Client: The target is carbonic anhydrase from Cupriavidus: MEVVKRLILENRAWASETLARDPEGFARLSAGQAPAVLWIGCSDSRVPAELITNAEPGDFFVHRNIANLVVEHDPSLMSVLQYAVEVLKVDNIIVCGHRGCGGVRAALARVPDLPHVDARLDSLRQVYRHHCRELDALPDDDARVERLVELNAVAQVERLAALPLIRQAWDNGRPLQLHAWVYDLHTGLLDQRHSIAPAPASALAA

The starting nanobody, numbered sequentially along its chain: EVQLVESGGGVVQPGGSLRLSCVASRITYNLLGMAWYRQTPGNQRDWLATILGSRWKKYADSVKGRFTVSRDNAKNTVYLQMNSLRPEDTALYYCRDDIYDYWGQGTLVTVSS

Predicted starting complex, target first:
């Protein structure tokens, strides 16, 4: 059986079984969405946001790209971010990287025969150069990849925090929190690397 | 600053072989992504091969099967083994540091009878 034909058959079975278990479930989802979280993750097929957090449909607004990058001149990312912050009013944004990221490893070199991938990875090479003293001191390429995975997730959250869209949400009193997470494919566990929250209201003196 | 110095170029007959070397100097860090390019007059530099670490290697279709990239981390050196050379392989050959975008001065390879 062809893969795409099998996927359509599995979808029909899934929809029938889902309806049988919860007759009102699809009606509730069709009424609208109210996710609590924007997830910015890697396109890696092994890191599906809902599955690794045991989440339900509707819990996450999701964007994925190679190496979970935040690039201000990327309309795909920026439109998702604007909708999540201004329309859906999420209170948490998670940038989630993962151990053994192929995009992070590819960023340690040029990939001229993949020009779209290569151009995207320039943002990650800038993260490398910013941390070059630490990274160049590591003993091998595997150590560099694993550390850069962590540094990248933190760097992308720091980039989010600097965006006018995010700064304005905080100026307007939104309790928006930013999180840098790393998923470990060997254990299935999430590791929290960094968080940025708005200043407490009691600390703001007029 | 990294300084990259290529060597091993020269004149060789068609079907012959050459081994190019690229030595990184003035720093003591491990070489990351290193690449070989070549250039003929009036044209852009063409990518040939990339090596990352000891095992990840990639080649342009035009040289796959004829050229092999390798490295010796103890010497901060990257090599390009060129076999079955053809007249169209005549070019100035450069190595490049893909992270910091450093280039060497180049070494000339001439394939002629």
């Amino acid at each position: 059986m062809e893969v795409v034909k099998r996927l359509i058959l599995e979808n029909r079975a899934w929809a029938s079984e889902t309806l049988a278990r919860d007759p009102e479930g699809f009606a509730r989802l069709s009424a609208g969405q109210a996710p609590a979280v924007l997830w910015i993750g890697c396109s890696d097929s092994r890191v599906p946001a809902e599955l690794i957090t045991n989440a339900e449909p509707g819990d996450f607004f999701v964007h994925r790209n190679i190496a979970n990058l935040v690039v201000e001149h990327d309309p795909s990312l920026m439109s998702v971010l604007q909708y999540a912050v201004e329309v859906l009013k999420v209170d948490n944004i998670i940038v989630c990287g993962h151990r053994g990221c192929g995009g992070v490893r590819a960023a340690l070199a040029r990939v001229p025969d993949l020009p779209h991938v290569d151009a995207r990875l320039d943002s990650l090479r800038q993260v490398y150069r910013h941390h070059c003293r630490e990274l160049d001191a590591l003993p091998d390429d595997d150590a560099r990849v694993e550390r850069l995975v962590e540094l990248n997730a933190v760097a992308q959250v720091e980039r989010l925090a600097a965006l006018p869209l995010i700064r304005q949400a905080w100026d307007n009193g939104r309790p928006l929190q930013l999180h840098a997470w790393v998923y470990d494919l060997h254990t299935g566990l999430l590791d929290q690397r960094h968080s940025i929250a708005p200043a407490p209201a009691s600390a703001l003196a007029a | 600053e990294v300084q990259l110095v290529e060597s091993g170029g020269g004149v060789v007959q068609p079907g012959g072989s050459l081994r190019l070397s690229c030595v990184a100097s003035r720093i003591t860090y491990n070489l990351l992504g290193m690449a070989w390019y070549r250039q003929t007059p009036g044209n852009q530099r063409d990518w040939l091969a990339t090596i990352l670490g000891s095992r990840w290697k990639k080649y342009a279709d035009s040289v796959k099967g004829r050229f092999t990239v390798s490295r010796d981390n103890a010497k901060n050196t990257v090599y390009l083994q060129m076999n079955s050379l053809r007249p169209e392989d005549t070019a100035l050959y450069y190595c490049r540091d893909d992270i910091y975008d450093y280039w060497g001065q180049g070494t000339l390879v001439t394939v002629s009878s």

Consultant: Every structure and outcome here is a computed prediction, with no laboratory measurement behind it.

Client: What does Tyr100Phe do in CDR3?

Consultant: Predicted affinity falls. The tyrosine rests against target Arg129 and Cys132 and hydrogen-bonds to Asp136. Phenylalanine lacks the hydroxyl for that bond, which may matter in this setting, but the mutant cannot be placed reliably.

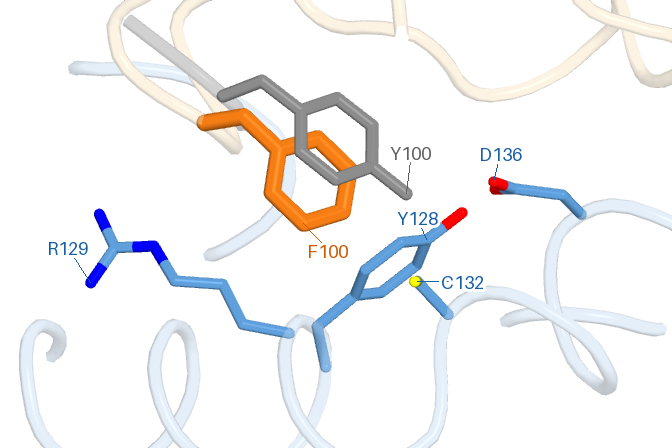
Tyr100Phe near target Tyr128, Arg129, Cys132 and Asp136, with the old side chain gray, the new one orange and target residues blue. The close-ups each come from a single predicted structure, whose polar contacts are dashed; the description keeps to bonds found in a majority of the models.

Client: And Tyr29Gln in CDR1?

Consultant: It is expected to reduce affinity. The ring lies against target Asp136, and flexible glutamine offers no equivalent flat surface. Where it settles is uncertain.

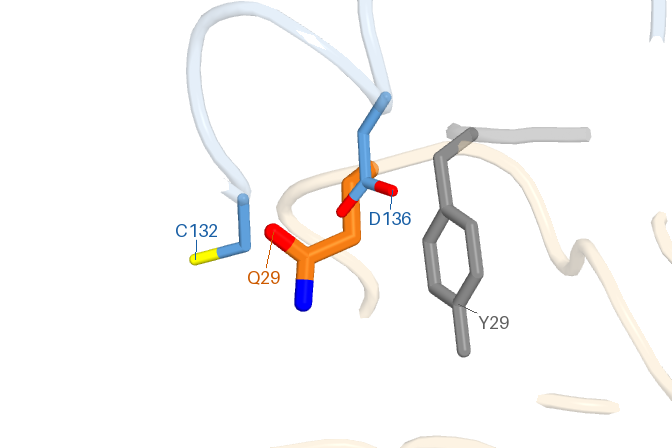
Tyr29Gln near target Cys132 and Asp136.

Client: What about Asn30Arg+Gly33Ala+Tyr100Phe?

Consultant: The trio is predicted to be very harmful. Besides changing Tyr100, it alters two CDR1 residues that hydrogen-bond to the target backbone, Asn30 at Pro139 and Gly33 at Leu108. No dependable arrangement emerges, and the blame cannot be divided.

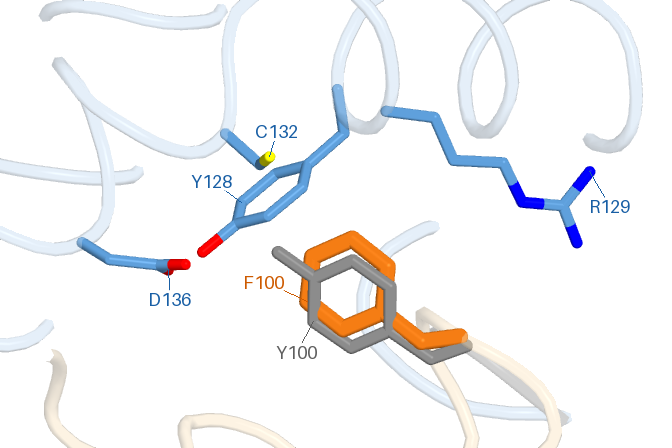
Tyr100Phe near target Tyr128, Arg129, Cys132 and Asp136.

Client: How does Asn30Asp+Gly53Tyr+Lys58Tyr fare?

Consultant: Predicted affinity falls steeply. In CDR2, Gly53's backbone bonds to target Asp141, and Lys58 forms a salt bridge with target Asp113. The mutant removes that positive charge and adds bulk and negative charge near an acidic patch. Any of these could hurt, and its position is unresolved.

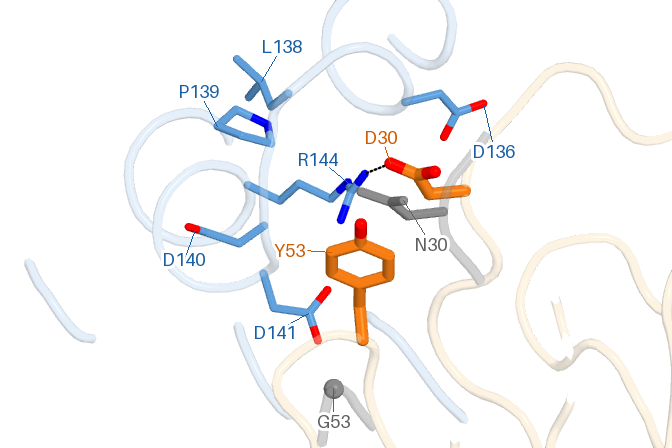
Asn30Asp and Gly53Tyr near target Asp136, Pro139, Asp141 and Arg144.

Client: Leu32Phe, in CDR1?

Consultant: On this design it is predicted to be harmful. Leucine nestles against target Tyr128 and Arg144. With no trustworthy placement for the ring, the contacts give no explanation.

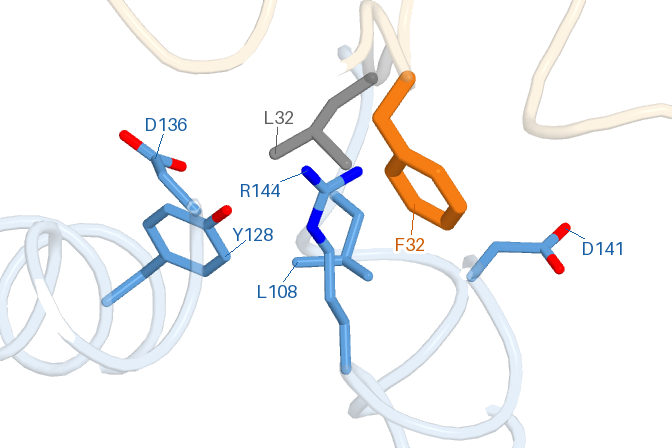
Leu32Phe near target Leu108, Tyr128, Asp141 and Arg144.

Client: What happens with Asp98Ala in CDR3?

Consultant: It is predicted to be harmless, though no better, so the starting design stays. Aspartate touches target Ala109 and Arg110 and bonds to Arg110's backbone. Alanine keeps both contacts and bonds to Arg110 through its own backbone, suggesting that the negative charge is dispensable.

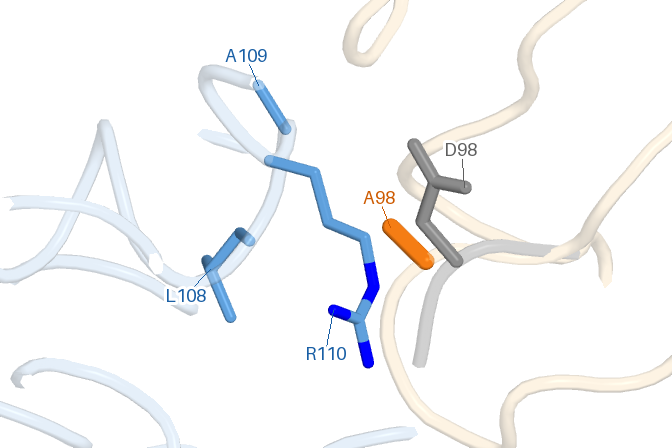
Asp98Ala near target Leu108, Ala109 and Arg110.

Client: And Tyr100Gly?

Consultant: That is expected to reduce affinity greatly. Glycine removes both the ring covering target Arg129 and Cys132 and the bond to Asp136, and may loosen CDR3. The resulting complex is uncertain.

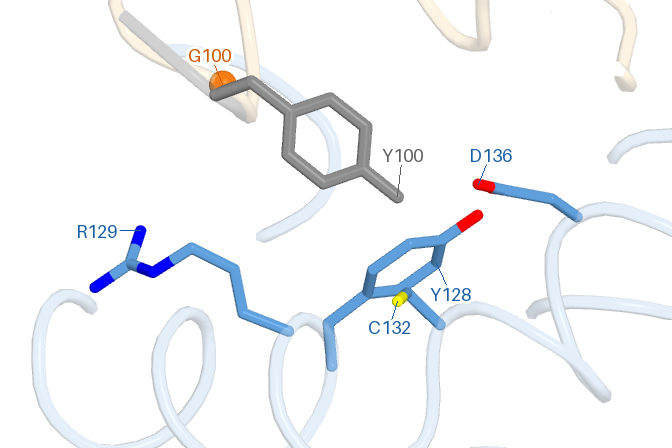
Tyr100Gly laid onto the earlier design's pose, near target Tyr128, Arg129, Cys132 and Asp136.

Client: What about Asp98Asn?

Consultant: Predicted affinity rises sharply, making this the running best. Asparagine stays against target Arg110 and hydrogen-bonds to the backbone of Leu108 and Ala109. Its amide can donate hydrogens to backbone carbonyls, which charged aspartate and alanine's methyl cannot, and that probably explains the gain. Binder Thr50 also gains a bond to target Ala109, while binder Gly33 loses its bond to Leu108.

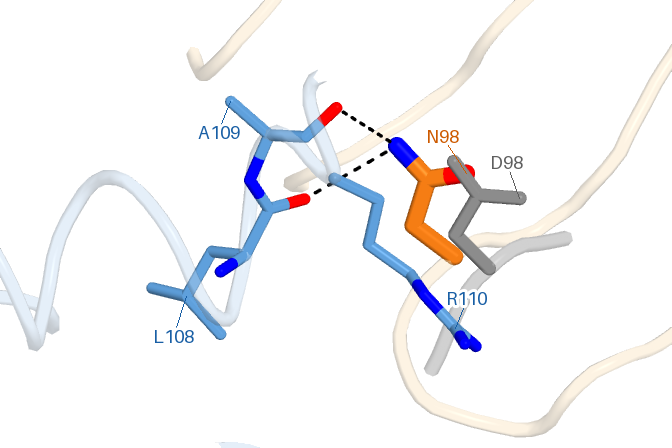
Asp98Asn near target Leu108, Ala109 and Arg110.

Client: With Asn98 kept, how does Ser54Val+Arg96Glu+Ile99Tyr do?

Consultant: It is predicted to be severely harmful. Ser54's backbone bonds to target Asp141, Arg96 leans on target Arg110 despite their like charges, and Ile99 fits against target Leu108 and Tyr128. Glutamate looks complementary to Arg110, while tyrosine might crowd isoleucine's place, but the mutant has no reliable fit and the effects cannot be separated.

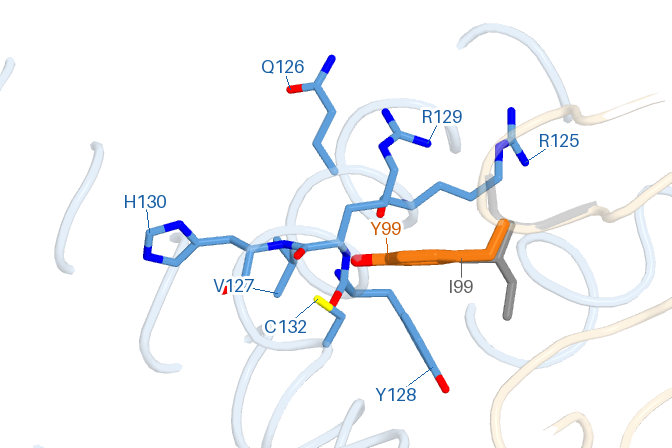
Ile99Tyr laid onto the earlier design's pose, near target Arg125, Tyr128, Arg129 and Cys132.

Client: And Gly53Arg?

Consultant: Predicted affinity falls a long way. Glycine only grazes target Asp141, whereas arginine brings a positive charge close to target Arg144. Binder Asn30 loses its bond to Arg144 too. Repulsion and bulk are plausible causes.

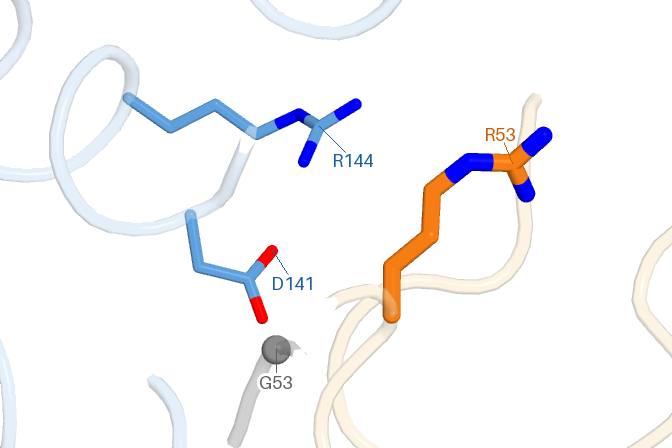
Gly53Arg near target Asp141 and Arg144.

Client: What does Leu31Tyr+Ser54Phe+Tyr100Phe do?

Consultant: It is expected to reduce affinity substantially. Leu31 brushes target Arg144, but tyrosine finds no lasting partner. Phe54 keeps the backbone bond to target Asp141, and Phe100 keeps the packing while losing the bond to target Asp136. No single mutation can be blamed.

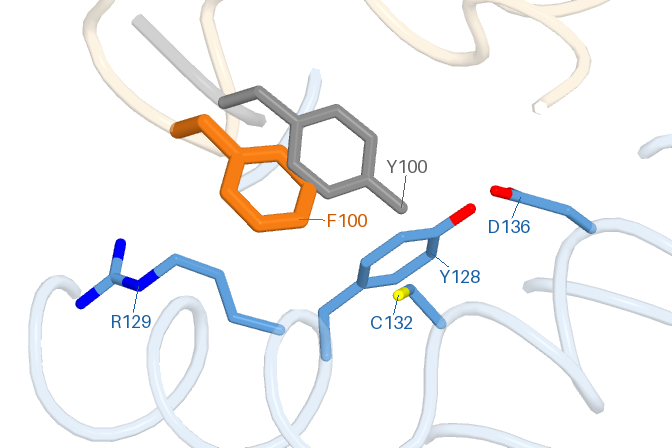
Tyr100Phe near target Tyr128, Arg129, Cys132 and Asp136.

Client: How about Gly33Phe?

Consultant: That is predicted to be very harmful. Glycine lightly touches target Leu108, and there may be no room for a ring. This is an inference, since the mutant's placement is unclear.

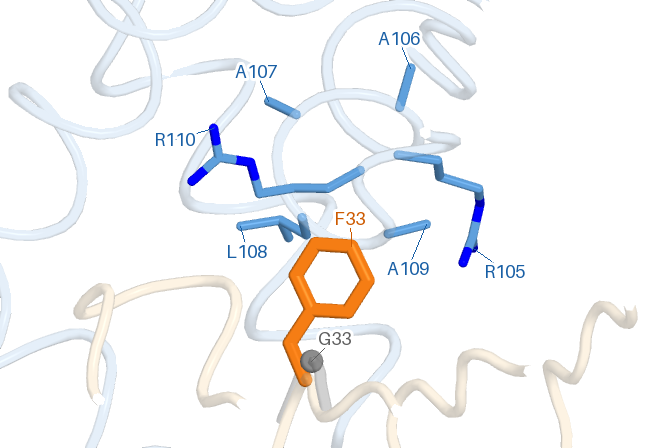
Gly33Phe laid onto the earlier design's pose, near target Arg105, Leu108, Ala109 and Arg110.

Client: And Leu32Lys?

Consultant: Predicted affinity falls heavily. Leucine sits among target Tyr128, Asp141 and Arg144, and lysine abandons them for a salt bridge with Asp136. The new charge pair apparently cannot repay the lost packing and the hydrogen bonds lost at binder Asn30 and Ser54.

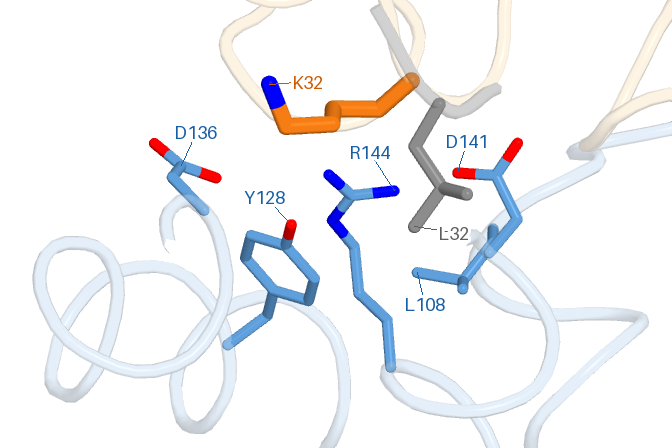
Leu32Lys near target Tyr128, Asp136, Asp141 and Arg144.

Client: What comes of Asn30Arg+Lys58Arg+Tyr100Phe?

Consultant: This set is expected to enhance affinity and becomes the running best. Arg30 trades asparagine's backbone bond to target Arg144 for bonds to Asp136 and the backbone of Leu138, despite lying near Arg144's like charge. Phe100 loses its bond to target Asp136 but adds packing on Tyr128. Arg58 gives up lysine's contact with target Val111. Arg30 may take over the hydroxyl's job at Asp136, though the credit belongs to the whole set.

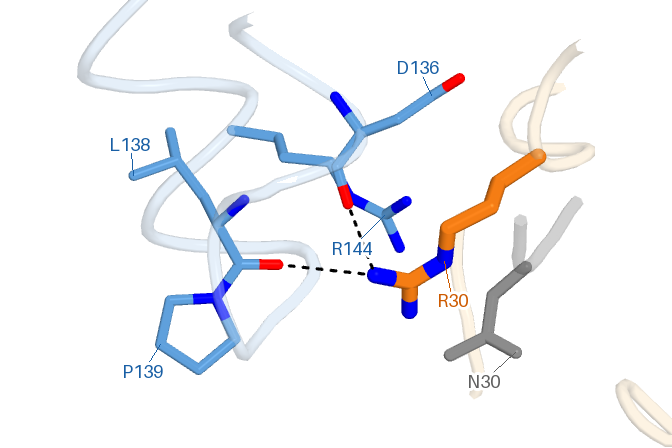
Asn30Arg near target Asp136, Leu138, Pro139 and Arg144.

Client: From there, what about Trp56Ile in CDR2?

Consultant: It is predicted to be highly harmful. Tryptophan covers target Arg105 and Ala109, while isoleucine scarcely reaches Arg105. A broad aromatic face probably suits arginine's flat, charged end.

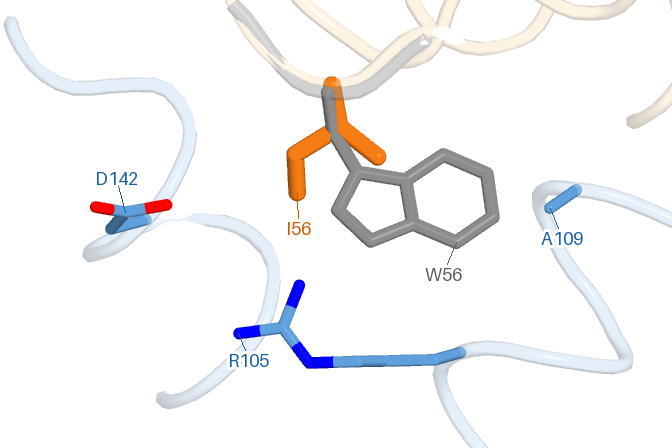
Trp56Ile near target Arg105, Ala109 and Asp142.

Client: And Tyr29Asn?

Consultant: Predicted affinity falls. Tyrosine now only skims target Cys132 and Asp136, and asparagine makes no stable contact. Binder Arg30 also loses some of its hold on Asp136, so the ring may help position CDR1.

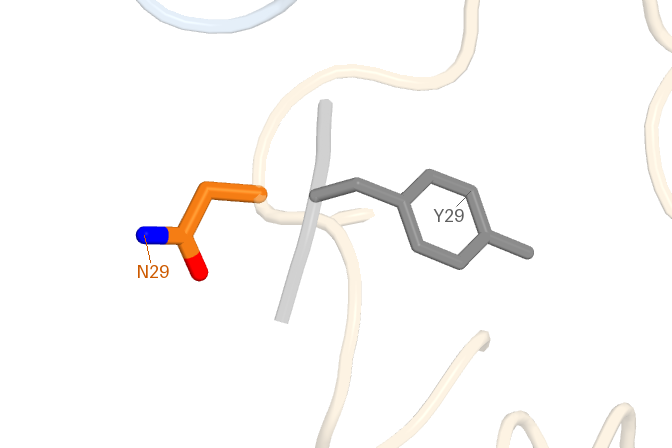
Tyr29Asn with the old binder laid onto the new pose, and no target residue near enough to draw.

Client: What does Thr28Ala do in that loop?

Consultant: It is expected to reduce affinity. Threonine's faint contact with target Asp136 disappears, which seems too little to explain the result. The cost may be indirect, as binder Arg30 and Thr50 each lose a hydrogen bond and Phe100 leaves target Tyr128.

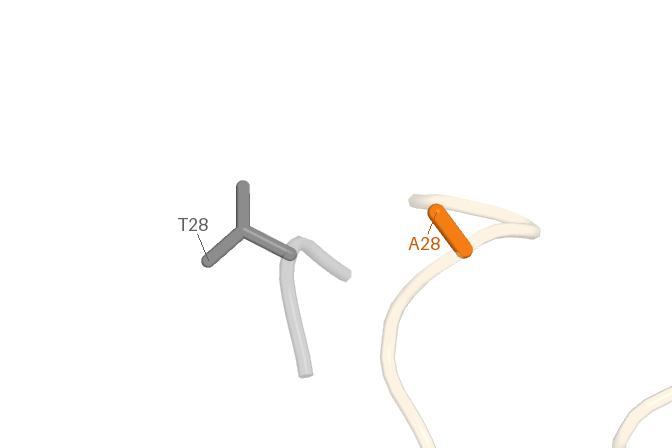
Thr28Ala with the old binder laid onto the new pose, and no target residue near enough to draw.

Client: And Leu32Phe on the running best?

Consultant: Here it is predicted to be helpful, and it is kept. Leucine touches target Tyr128 and Asp141, and the ring adds Leu108, Arg144 and Val145, apparently filling a partly hydrophobic hollow. Binder Ser54 gains another bond to target Asp141, although binder Arg55 loses its salt bridge with Asp142. The same mutation fares worse on the starting design, so the intervening changes presumably let the ring fit.

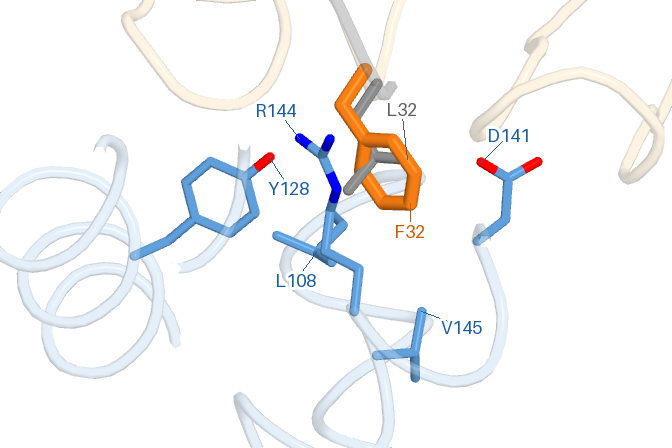
Leu32Phe near target Leu108, Tyr128, Asp141, Arg144 and Val145.

Client: Which design is best overall?

Consultant: The one carrying Asn30Arg+Leu32Phe+Lys58Arg+Asp98Asn+Tyr100Phe, with a confidently modelled interface and far higher predicted affinity than the start: EVQLVESGGGVVQPGGSLRLSCVASRITYRLFGMAWYRQTPGNQRDWLATILGSRWKRYADSVKGRFTVSRDNAKNTVYLQMNSLRPEDTALYYCRDNIFDYWGQGTLVTVSS

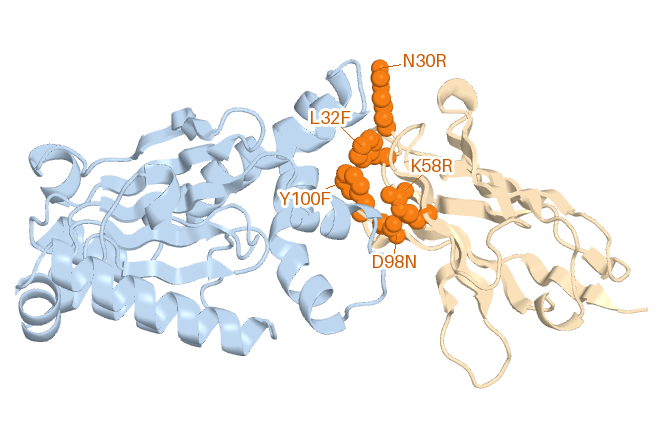
The final complex, target pale blue and binder pale orange, with side chains that differ from the start as orange spheres.

Client: So what does this target want from a binder?

Consultant: The predictions favor a neutral hydrogen-bond donor, binder Asn98, against the target backbone at Leu108 and Ala109, with Thr50 bonding alongside. They favor hydrophobic packing around target Tyr128 from binder Phe32, Ile99 and Phe100, and the broad ring of Trp56 over target Arg105. Polar contacts complete the modelled interface: binder Arg30 with target Asp136, Ser54 with Asp141, and Asp101 with Arg110.

They argue against bulk at the binder's glycines 33 and 53, lysine at 32, trimming Thr28 or Tyr29, and removing the ring at 56 or 100. Phenylalanine at 32 or 100 is favored only in combination with other changes, so each needs judging within the design that carries it.